The target is peptide methionine sulfoxide reductase from Gammaproteobacteria; the sequence may be one domain of it.

Target sequence: MTGTPIQTRPARDMARPLPEGSFTVFLRGRPITATLTPRARRAAEALGAAMVVEMELFFSCLLRKRLRFHQADTAPESVLEPVELYPGLSLLFRPIVAEVCNIDTLEGEPPVRTMPAKRADAFIPKWVSIDHRSGDWVGEFGY

Starting nanobody, numbered, like the target, sequentially along the chain: QVQLQESGGGLVQAGGSLRLSCAASGNTYGLNAMGWYRQAPGKEREFVAAILGGVDTNYADSVKGRFTISRDNAKNTVYLQMNSLKPEDTAVYYCASLAYDYWGQGTQVTVSS

Folding the sequences together gives this model.
């Protein structure tokens, strides 16, 4: 008995290569609009190892949003399960809370803790934008 | 550390409006991320709206376009403007400092048909 892959394309028109514009992924049931520039798409298709895109939301006296890029084996822990943007490219939301307000740029990293998952739902971003320039991944996320 | 007090709840006819207020006192460290949750009888508490920093906002789909969260930093107060109210909006509304898990006591909103 040989199982030949069925030439079925349920939603194939919707599952074709990444569109030139944007597409939707779901994190805990919340839609996120993802946009990869043509350069980012090409870089993602050429990945040799799995990579994680972290949407870091940092709560202190200041609120900071930062998109960070990790090899999958060095990506930080997350209370929320990552979602796939592209084979080998995952999106992670990481809301973290500084234990103290007096964060000084001269010190190392402040003590932080990860926000509990139930509260993190309030902060799941609505969009993420990813580019790749001069060998570097760059981007932002927002509401 | 932070004390949160909601006000502005009450009884309103469907289609009506209310504005909830959440006054914060004490250490204002937790005010960079504020939100509103609600809990209807027999249901779990659910997210309604959040304001991050000065301008970034997020809303539950069920209230988007009808509710607006805002803040007045001078008064350490967060507001929830609720328009086009529906009976399914009936709940106890809670203000929260979302980063640090501080909660108010809640204010009742009842929307009659």
């Amino acid at each position: 008995m040989t199982g030949t892959p069925i030439q079925t394309r349920p939603a194939r028109d919707m599952a074709r290569p990444l569109p030139e514009g944007s597409f939707t992924v779901f994190l805990r049931g919340r839609p996120i609009t993802a946009t990869l520039t043509p350069r980012a798409r090409r870089a993602a298709e050429a990945l040799g190892a799995a990579m994680v895109v972290e949407m870091e939301l940092f709560f202190s006296c200041l609120l900071r949003k930062r998109l960070r890029f990790h090899q999958a084996d060095t990506a930080p822990e997350s209370v929320l399960e990552p979602v796939e943007l592209y084979p080998g490219l995952s999106l992670l939301f990481r809301p973290i809370v500084a234990e103290v307000c007096n964060i000084d740029t001269l010190e190392g990293e402040p003590p932080v803790r990860t926000m509990p998952a139930k509260r993190a739902d309030a902060f799941i971003p609505k969009w993420v934008s990813i580019d790749h320039r001069s060998g570097d991944w760059v981007g932002e996320f927002g509401y | 550390q932070v004390q949160l007090q909601e006000s502005g709840g009450g009884l309103v006819q469907a289609g009506g409006s209310l504005r909830l207020s959440c006054a914060a006192s004490g250490n204002t460290y937790g005010l960079n991320a504020m939100g509103w949750y609600r809990q209807a009888p027999g249901k779990e508490r659910e997210f309604v709206a959040a304001i991050l920093g000065g301008v970034d906002t997020n809303y539950a789909d069920s209230v988007k376009g009808r509710f607006t969260i805002s803040r007045d930093n001078a008064k350490n107060t967060v507001y929830l403007q609720m328009n086009s109210l529906k009976p399914e909006d009936t709940a106890v509304y809670y203000c929260a400092s979302l980063a640090y898990d501080y909660w108010g006591q809640g204010t009742q909103v009842t929307v009659s048909s």

Every structure and outcome described here was computed by a structure prediction model, and no assay has measured any of the binding.

## Trial 1: Asn32→Asp

The first replacement put aspartate at Asn32 of the binder, in the first binding loop (CDR1). By the model, the variant was less likely to bind than the current lead, which was still the starting design, so Asn32 stayed. In the lead, the Asn32 side chain hydrogen-bonded to the backbone of the target's Ser60, in a loop. With aspartate, the model settled on no reliable placement, so the new contacts could not be read. The two side chains are similar in size, so the added negative charge is the likelier problem, though that is an inference.

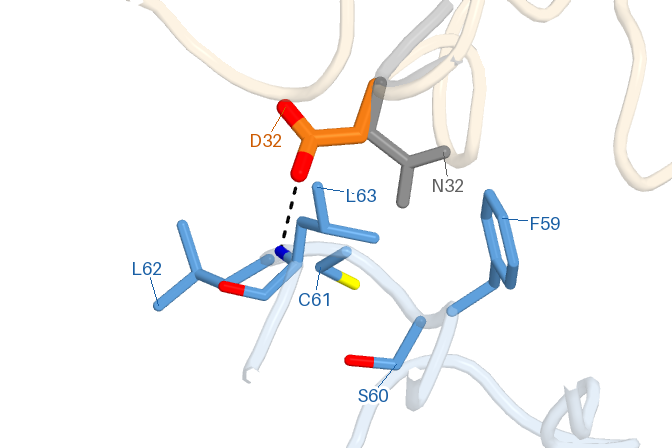
Close-up of Asn32→Asp, with the old side chain in gray, the new one in orange and target residues Phe59, Ser60, Cys61, Leu62 and Leu63 in blue. Throughout, dashed lines are the polar contacts of just the one model drawn; the text goes by what most predictions agree on, which may be fewer bonds.

## Trial 2: Asn58→Asp

The same kind of replacement was made at Asn58, in the second binding loop (CDR2). Again the model judged the variant less likely to bind, and the current lead was unchanged. The Asn58 side chain had hydrogen-bonded to the backbone of the target's Ala122, at a helix. The aspartate variant gave no dependable pose to compare. Here too, size barely changed while a negative charge appeared, which suggests that a neutral polar side chain suited this spot better.

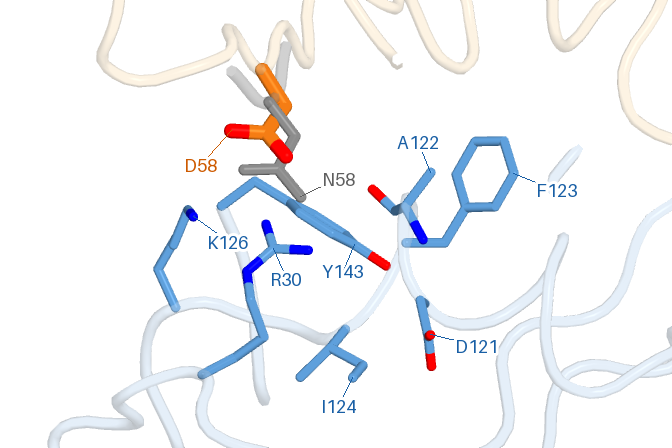
Close-up of Asn58→Asp, with target residues Arg30, Asp121, Ala122, Phe123, Ile124, Lys126 and Tyr143.

## Trial 3: Leu98→Glu

Leu98, in the third binding loop (CDR3), was replaced by glutamate. This made binding less likely, by the model, and leucine was kept. Leu98 did two things in the lead: its backbone hydrogen-bonded to the target's Arg119, and its side chain rested against Phe123, both on a helix. The model could not place the glutamate variant with confidence. A plausible reason is that a charged side chain is a poor partner for the greasy ring of Phe123.

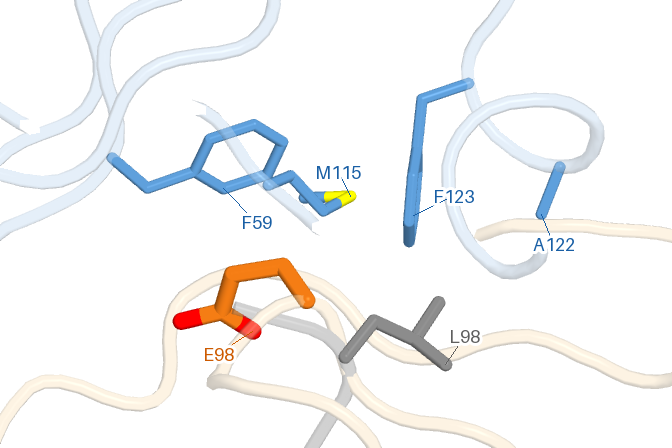
Close-up of Leu98→Glu, with target residues Phe59, Met115, Ala122 and Phe123.

## Trial 4: Leu98→Ile

At the same position, leucine was replaced by isoleucine. The variant was more likely to bind, by the model, and it became the current lead, carrying Ile98 forward. The backbone hydrogen bond to Arg119 remained. The side chain, which had touched only Phe123, now also lay against Arg119 and Ala122. Both residues are hydrophobic and equal in size, so the gain probably came from the different branching fitting this patch more closely.

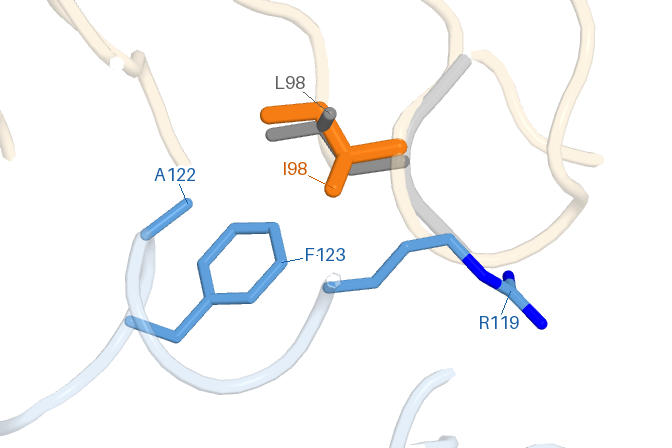
Close-up of Leu98→Ile, with target residues Arg119, Ala122 and Phe123.

## Trial 5: Asp56→Met

Asp56, in CDR2, was replaced by methionine. The model saw the variant as about equally likely to bind, so the current lead kept its aspartate. Asp56 had formed a salt bridge with the target's Lys65, on a strand, and had also touched Tyr143, in a loop. Methionine has no charge and lost the salt bridge, but it kept the contact with Tyr143. One inference is that the salt bridge counted for little in the prediction.

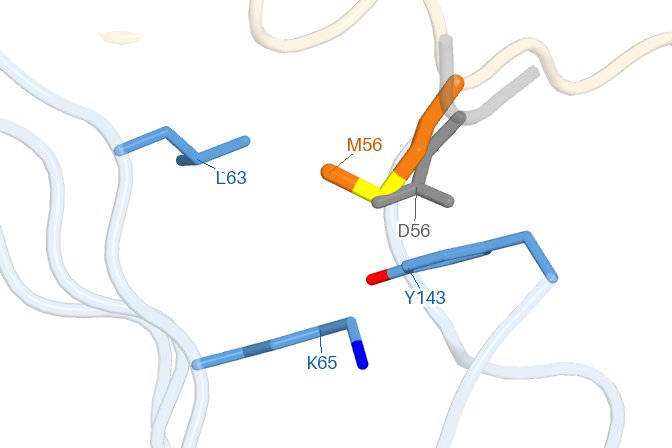
Close-up of Asp56→Met, with target residues Leu63, Lys65 and Tyr143.

## Trial 6: Tyr29→Arg

In CDR1, Tyr29 was replaced by arginine. There was no real change in how likely binding was, by the model, and the current lead retained tyrosine. Tyr29 had leaned on two target cysteines, Cys61 and Cys101, and arginine touched the same pair. Nearby, the binder's Asn32 gained a contact with the target's Leu63, without a better outcome. Since a long, charged side chain served as well as an aromatic one, aromaticity was probably not essential here.

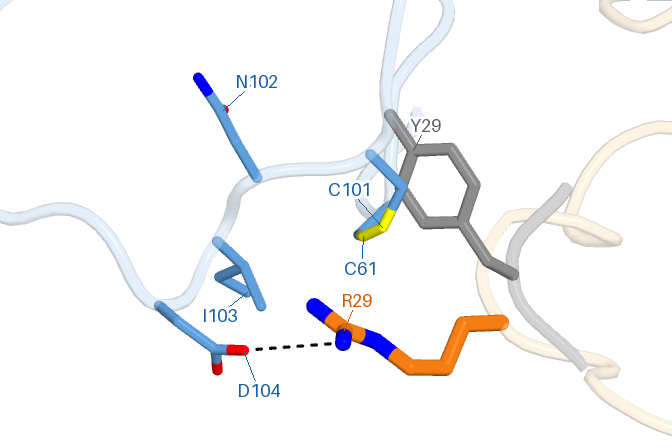
Close-up of Tyr29→Arg, the old binder laid onto the new pose, with target residues Cys61, Cys101, Asn102, Ile103 and Asp104.

## Trial 7: Ala99→Pro

Ala99, beside Ile98 in CDR3, was replaced by proline. The result was less likely to bind, by the model, and alanine stayed in the current lead. Ala99 had made a small contact with the target's Phe59, on a strand, while its backbone hydrogen-bonded to Arg119. No trustworthy pose emerged for the proline variant. Proline is bulkier, and its side chain closes back onto its own backbone, so it may have disturbed a position that relied on its backbone.

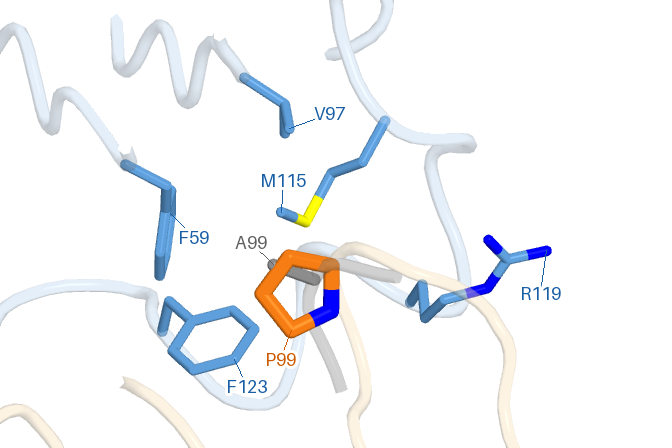
Close-up of Ala99→Pro, with target residues Phe59, Val97, Met115, Arg119 and Phe123.

## Trial 8: Ala33→Gly

Ala33, in CDR1, was replaced by glycine, the smallest residue. By the model, this variant was far more likely to bind, and Gly33 joined Ile98 in the current lead. Ala33 had touched the target's Phe59 and Phe123; glycine left only a trace of those contacts. Elsewhere in the binder, Ala50 gained a contact with Phe123, while Leu52 lost one with Leu63. This tally alone does not account for so large a gain. Perhaps the smaller residue relieved crowding beside the two aromatic rings.

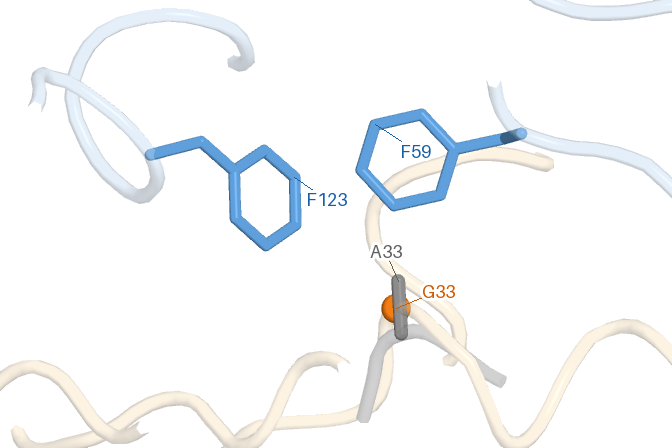
Close-up of Ala33→Gly, with target residues Phe59 and Phe123.

## Trial 9: Ile98→Arg

The next replacement returned to position 98, exchanging isoleucine for arginine. The variant was far less likely to bind, by the model, so Ile98 was kept. In the current lead, this side chain lay against the target's Arg119, Ala122 and Phe123, and its backbone hydrogen-bonded to Arg119. Arginine yielded no confident placement. It would bring a positive charge to a largely hydrophobic patch that already includes a positive residue, a likely source of the trouble.

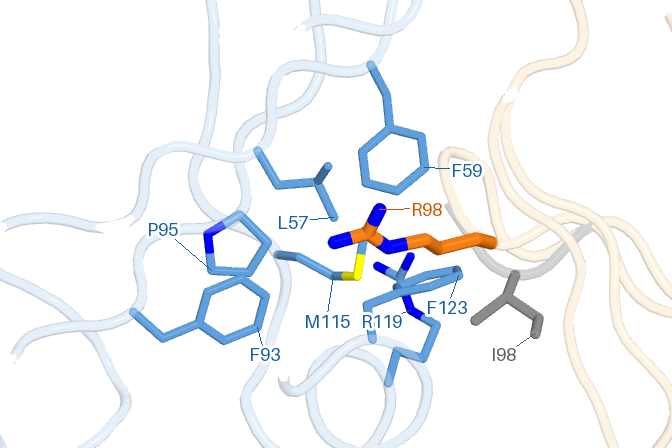
Close-up of Ile98→Arg, the variant laid onto the earlier design's pose, with target residues Leu57, Phe59, Phe93, Pro95, Met115, Arg119 and Phe123.

## Trial 10: Asp101→Tyr

Asp101, also in CDR3, was replaced by tyrosine. Binding became less likely, by the model, and the current lead held on to aspartate. Asp101 had both touched the target's Arg119 and formed a salt bridge with it. Tyrosine still touched Arg119 but, being neutral, could not keep the salt bridge. The binder's Asn58 also lost its contact with Tyr143. The missing charge pair is the simplest explanation, though the change at Asn58 may have contributed.

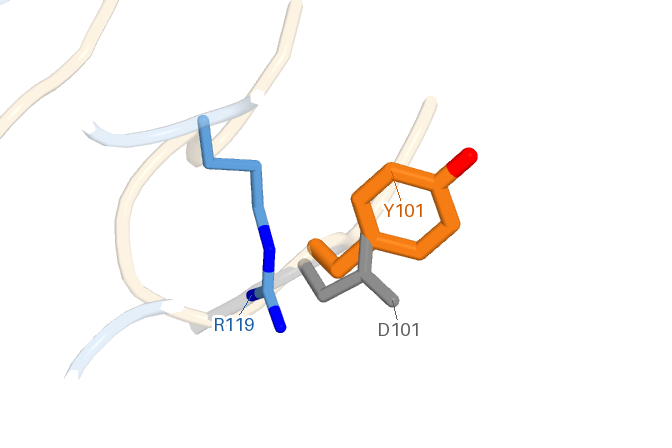
Close-up of Asp101→Tyr, with target residue Arg119.

## Trial 11: Tyr100→Ser

Tyr100, between Ala99 and Asp101 in CDR3, was replaced by serine. The model rated this variant far less likely to bind, leaving the current lead as it was. The tyrosine had rested against the target's Val97, on a strand. For serine, the model reached no firm pose. Serine is much smaller and has no aromatic ring, so it probably could not cover the same hydrophobic surface.

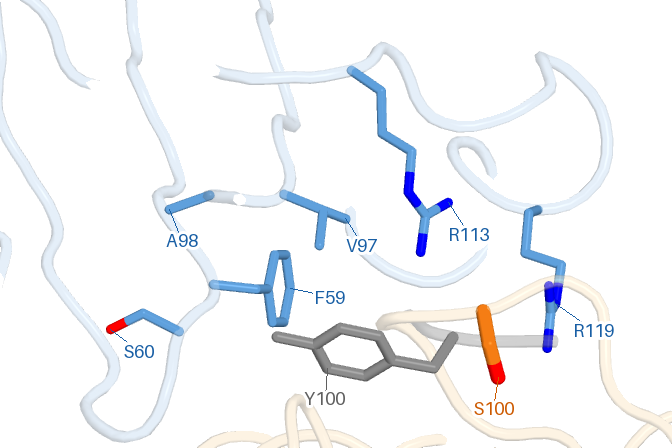
Close-up of Tyr100→Ser, with target residues Phe59, Ser60, Val97, Ala98, Arg113 and Arg119.

## Trial 12: Ile98→Gln

Position 98 came up again, this time with glutamine replacing isoleucine. The variant was far less likely to bind, by the model, and Ile98 remained. The contacts at stake were the same: Arg119, Ala122 and Phe123 against the side chain, and the backbone hydrogen bond to Arg119. Glutamine's pose was too uncertain to interpret. Because glutamine is polar but uncharged, polarity itself seems unwelcome here, not only charge.

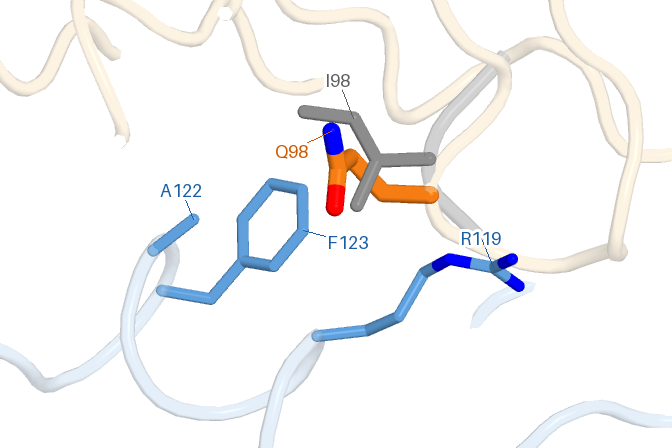
Close-up of Ile98→Gln, with target residues Arg119, Ala122 and Phe123.

## Trial 13: Leu52→Ile

Leu52, in CDR2, was replaced by isoleucine. The variant was more likely to bind, by the model, and became the current lead, now carrying Ile98, Gly33 and Ile52. Both side chains touched the same target residues: Leu57 on a strand, Phe123 on a helix and Tyr143 in a loop. Elsewhere, the binder's Asn32 lost hydrogen bonds to the backbones of Ser60 and Cys61, and Ala50 lost its contact with Phe123. These changes do not explain the improvement, and a subtler difference in fit is only a guess.

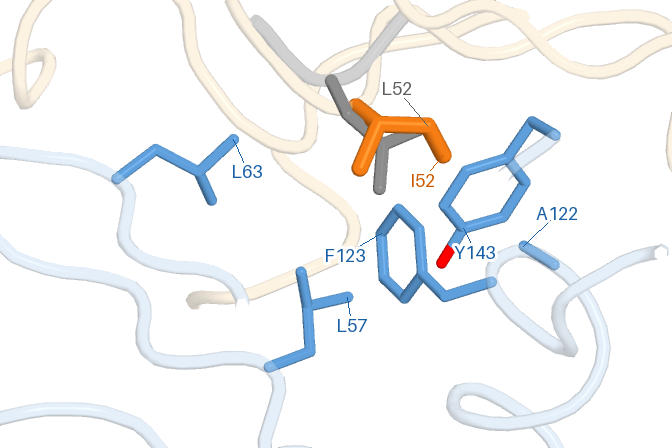
Close-up of Leu52→Ile, with target residues Leu57, Leu63, Ala122, Phe123 and Tyr143.

## Trial 14: Asn58→Glu

At Asn58 in CDR2, glutamate was the replacement. The variant was far less likely to bind, by the model, so asparagine stayed. Asn58 had hydrogen-bonded to the backbone of Ala122 and touched Tyr143. Glutamate lost both contacts and instead formed salt bridges with the target's Arg30 and Lys126. Asn32 gained a contact with Leu63, while Ile52 lost one with Leu57. It appears that the new charge pairs did not make up for what was lost.

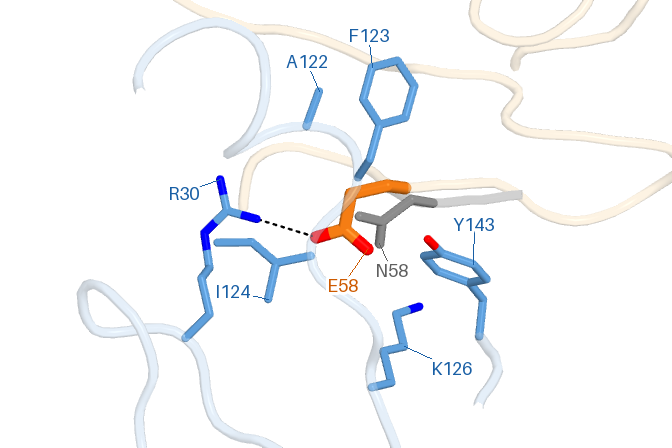
Close-up of Asn58→Glu, with target residues Arg30, Ala122, Phe123, Ile124, Lys126 and Tyr143.

## Trial 15: Gly30→Leu

Gly30, in CDR1, was replaced by leucine. The two designs were about equally likely to bind, by the model, and the current lead kept glycine. Neither residue held a steady contact with the target, which probably explains why the larger side chain mattered so little. Hydrogen bonds did appear elsewhere: from the Asn32 side chain to the backbone of Ser60, from the Thr57 backbone to Lys126, and from the Asn58 side chain to the backbone of Ile124. They brought no predicted advantage.

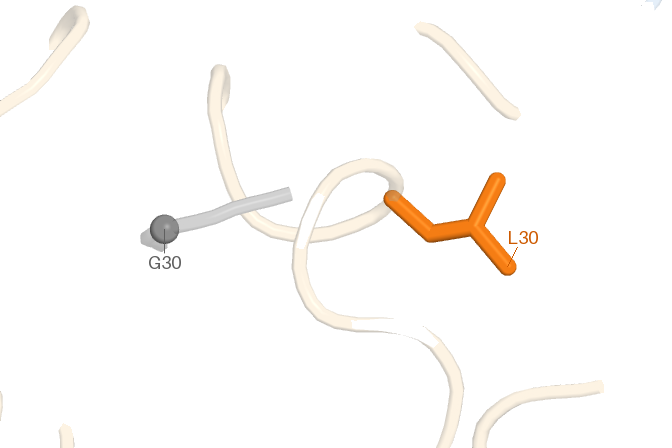
Close-up of Gly30→Leu, the old binder laid onto the new pose, with no target residue close enough to be drawn.

## Trial 16: Ile52→Trp

Ile52, in CDR2, was replaced by tryptophan. This variant was far less likely to bind, by the model, and isoleucine was retained. Ile52 had sat against Leu57, Phe123 and Tyr143 of the target. The tryptophan variant had no pose firm enough to compare. Tryptophan is hydrophobic too, so its much greater size is the likelier obstacle.

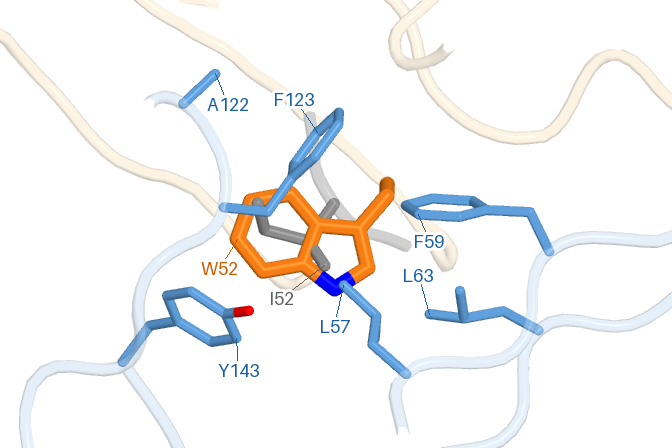
Close-up of Ile52→Trp, the variant laid onto the earlier design's pose, with target residues Leu57, Phe59, Leu63, Ala122, Phe123 and Tyr143.

## The final design

The best design overall was the lead from Trial 13, which differs from the start by Ala33→Gly/Leu52→Ile/Leu98→Ile. It was far more likely to bind than the starting design, by the model, and its predicted interface was confident.

Final sequence: QVQLQESGGGLVQAGGSLRLSCAASGNTYGLNGMGWYRQAPGKEREFVAAIIGGVDTNYADSVKGRFTISRDNAKNTVYLQMNSLKPEDTAVYYCASIAYDYWGQGTQVTVSS

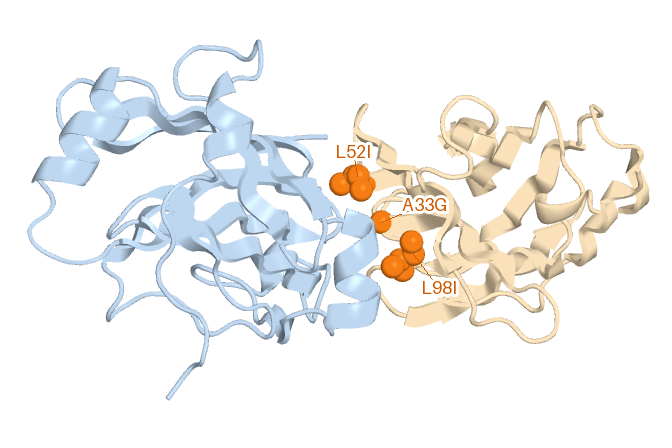
The whole final complex, with the target in pale blue, the binder in pale orange and the side chains that differ from the start as orange spheres.

## What this target wants from a binder

The predictions favor a compact hydrophobic side chain at position 98, facing Arg119, Ala122 and Phe123. Isoleucine did better than leucine, while glutamate, arginine and glutamine all did worse. Position 52 also favors isoleucine, against Leu57, Phe123 and Tyr143; leucine was acceptable, but tryptophan was probably too large. At position 33, beside Phe59 and Phe123, glycine was strongly favored over alanine, though the contacts only hint at why.

The rest of CDR3 is best left alone on this evidence. Tyr100 offers an aromatic surface to Val97, Asp101 offers a negative charge to Arg119, and Ala99 is small and hydrogen-bonds through its backbone. The one replacement tried at each made predicted binding less likely.

Position 58 favors neutral asparagine, since both acidic replacements did worse, even when glutamate formed salt bridges. Asparagine also did better than aspartate at position 32, but its hydrogen bond to Ser60 came and went among good designs, so that bond looks helpful at most.

Positions 29, 30 and 56 tolerated the single replacement tried at each, so they may be freer to vary. Lys64 sits near the target's Lys126, a pairing of like charges that was never tested by replacement. Overall, the predictions favor closely fitted hydrophobic side chains at the center and caution against putting charge, polarity or excess bulk there.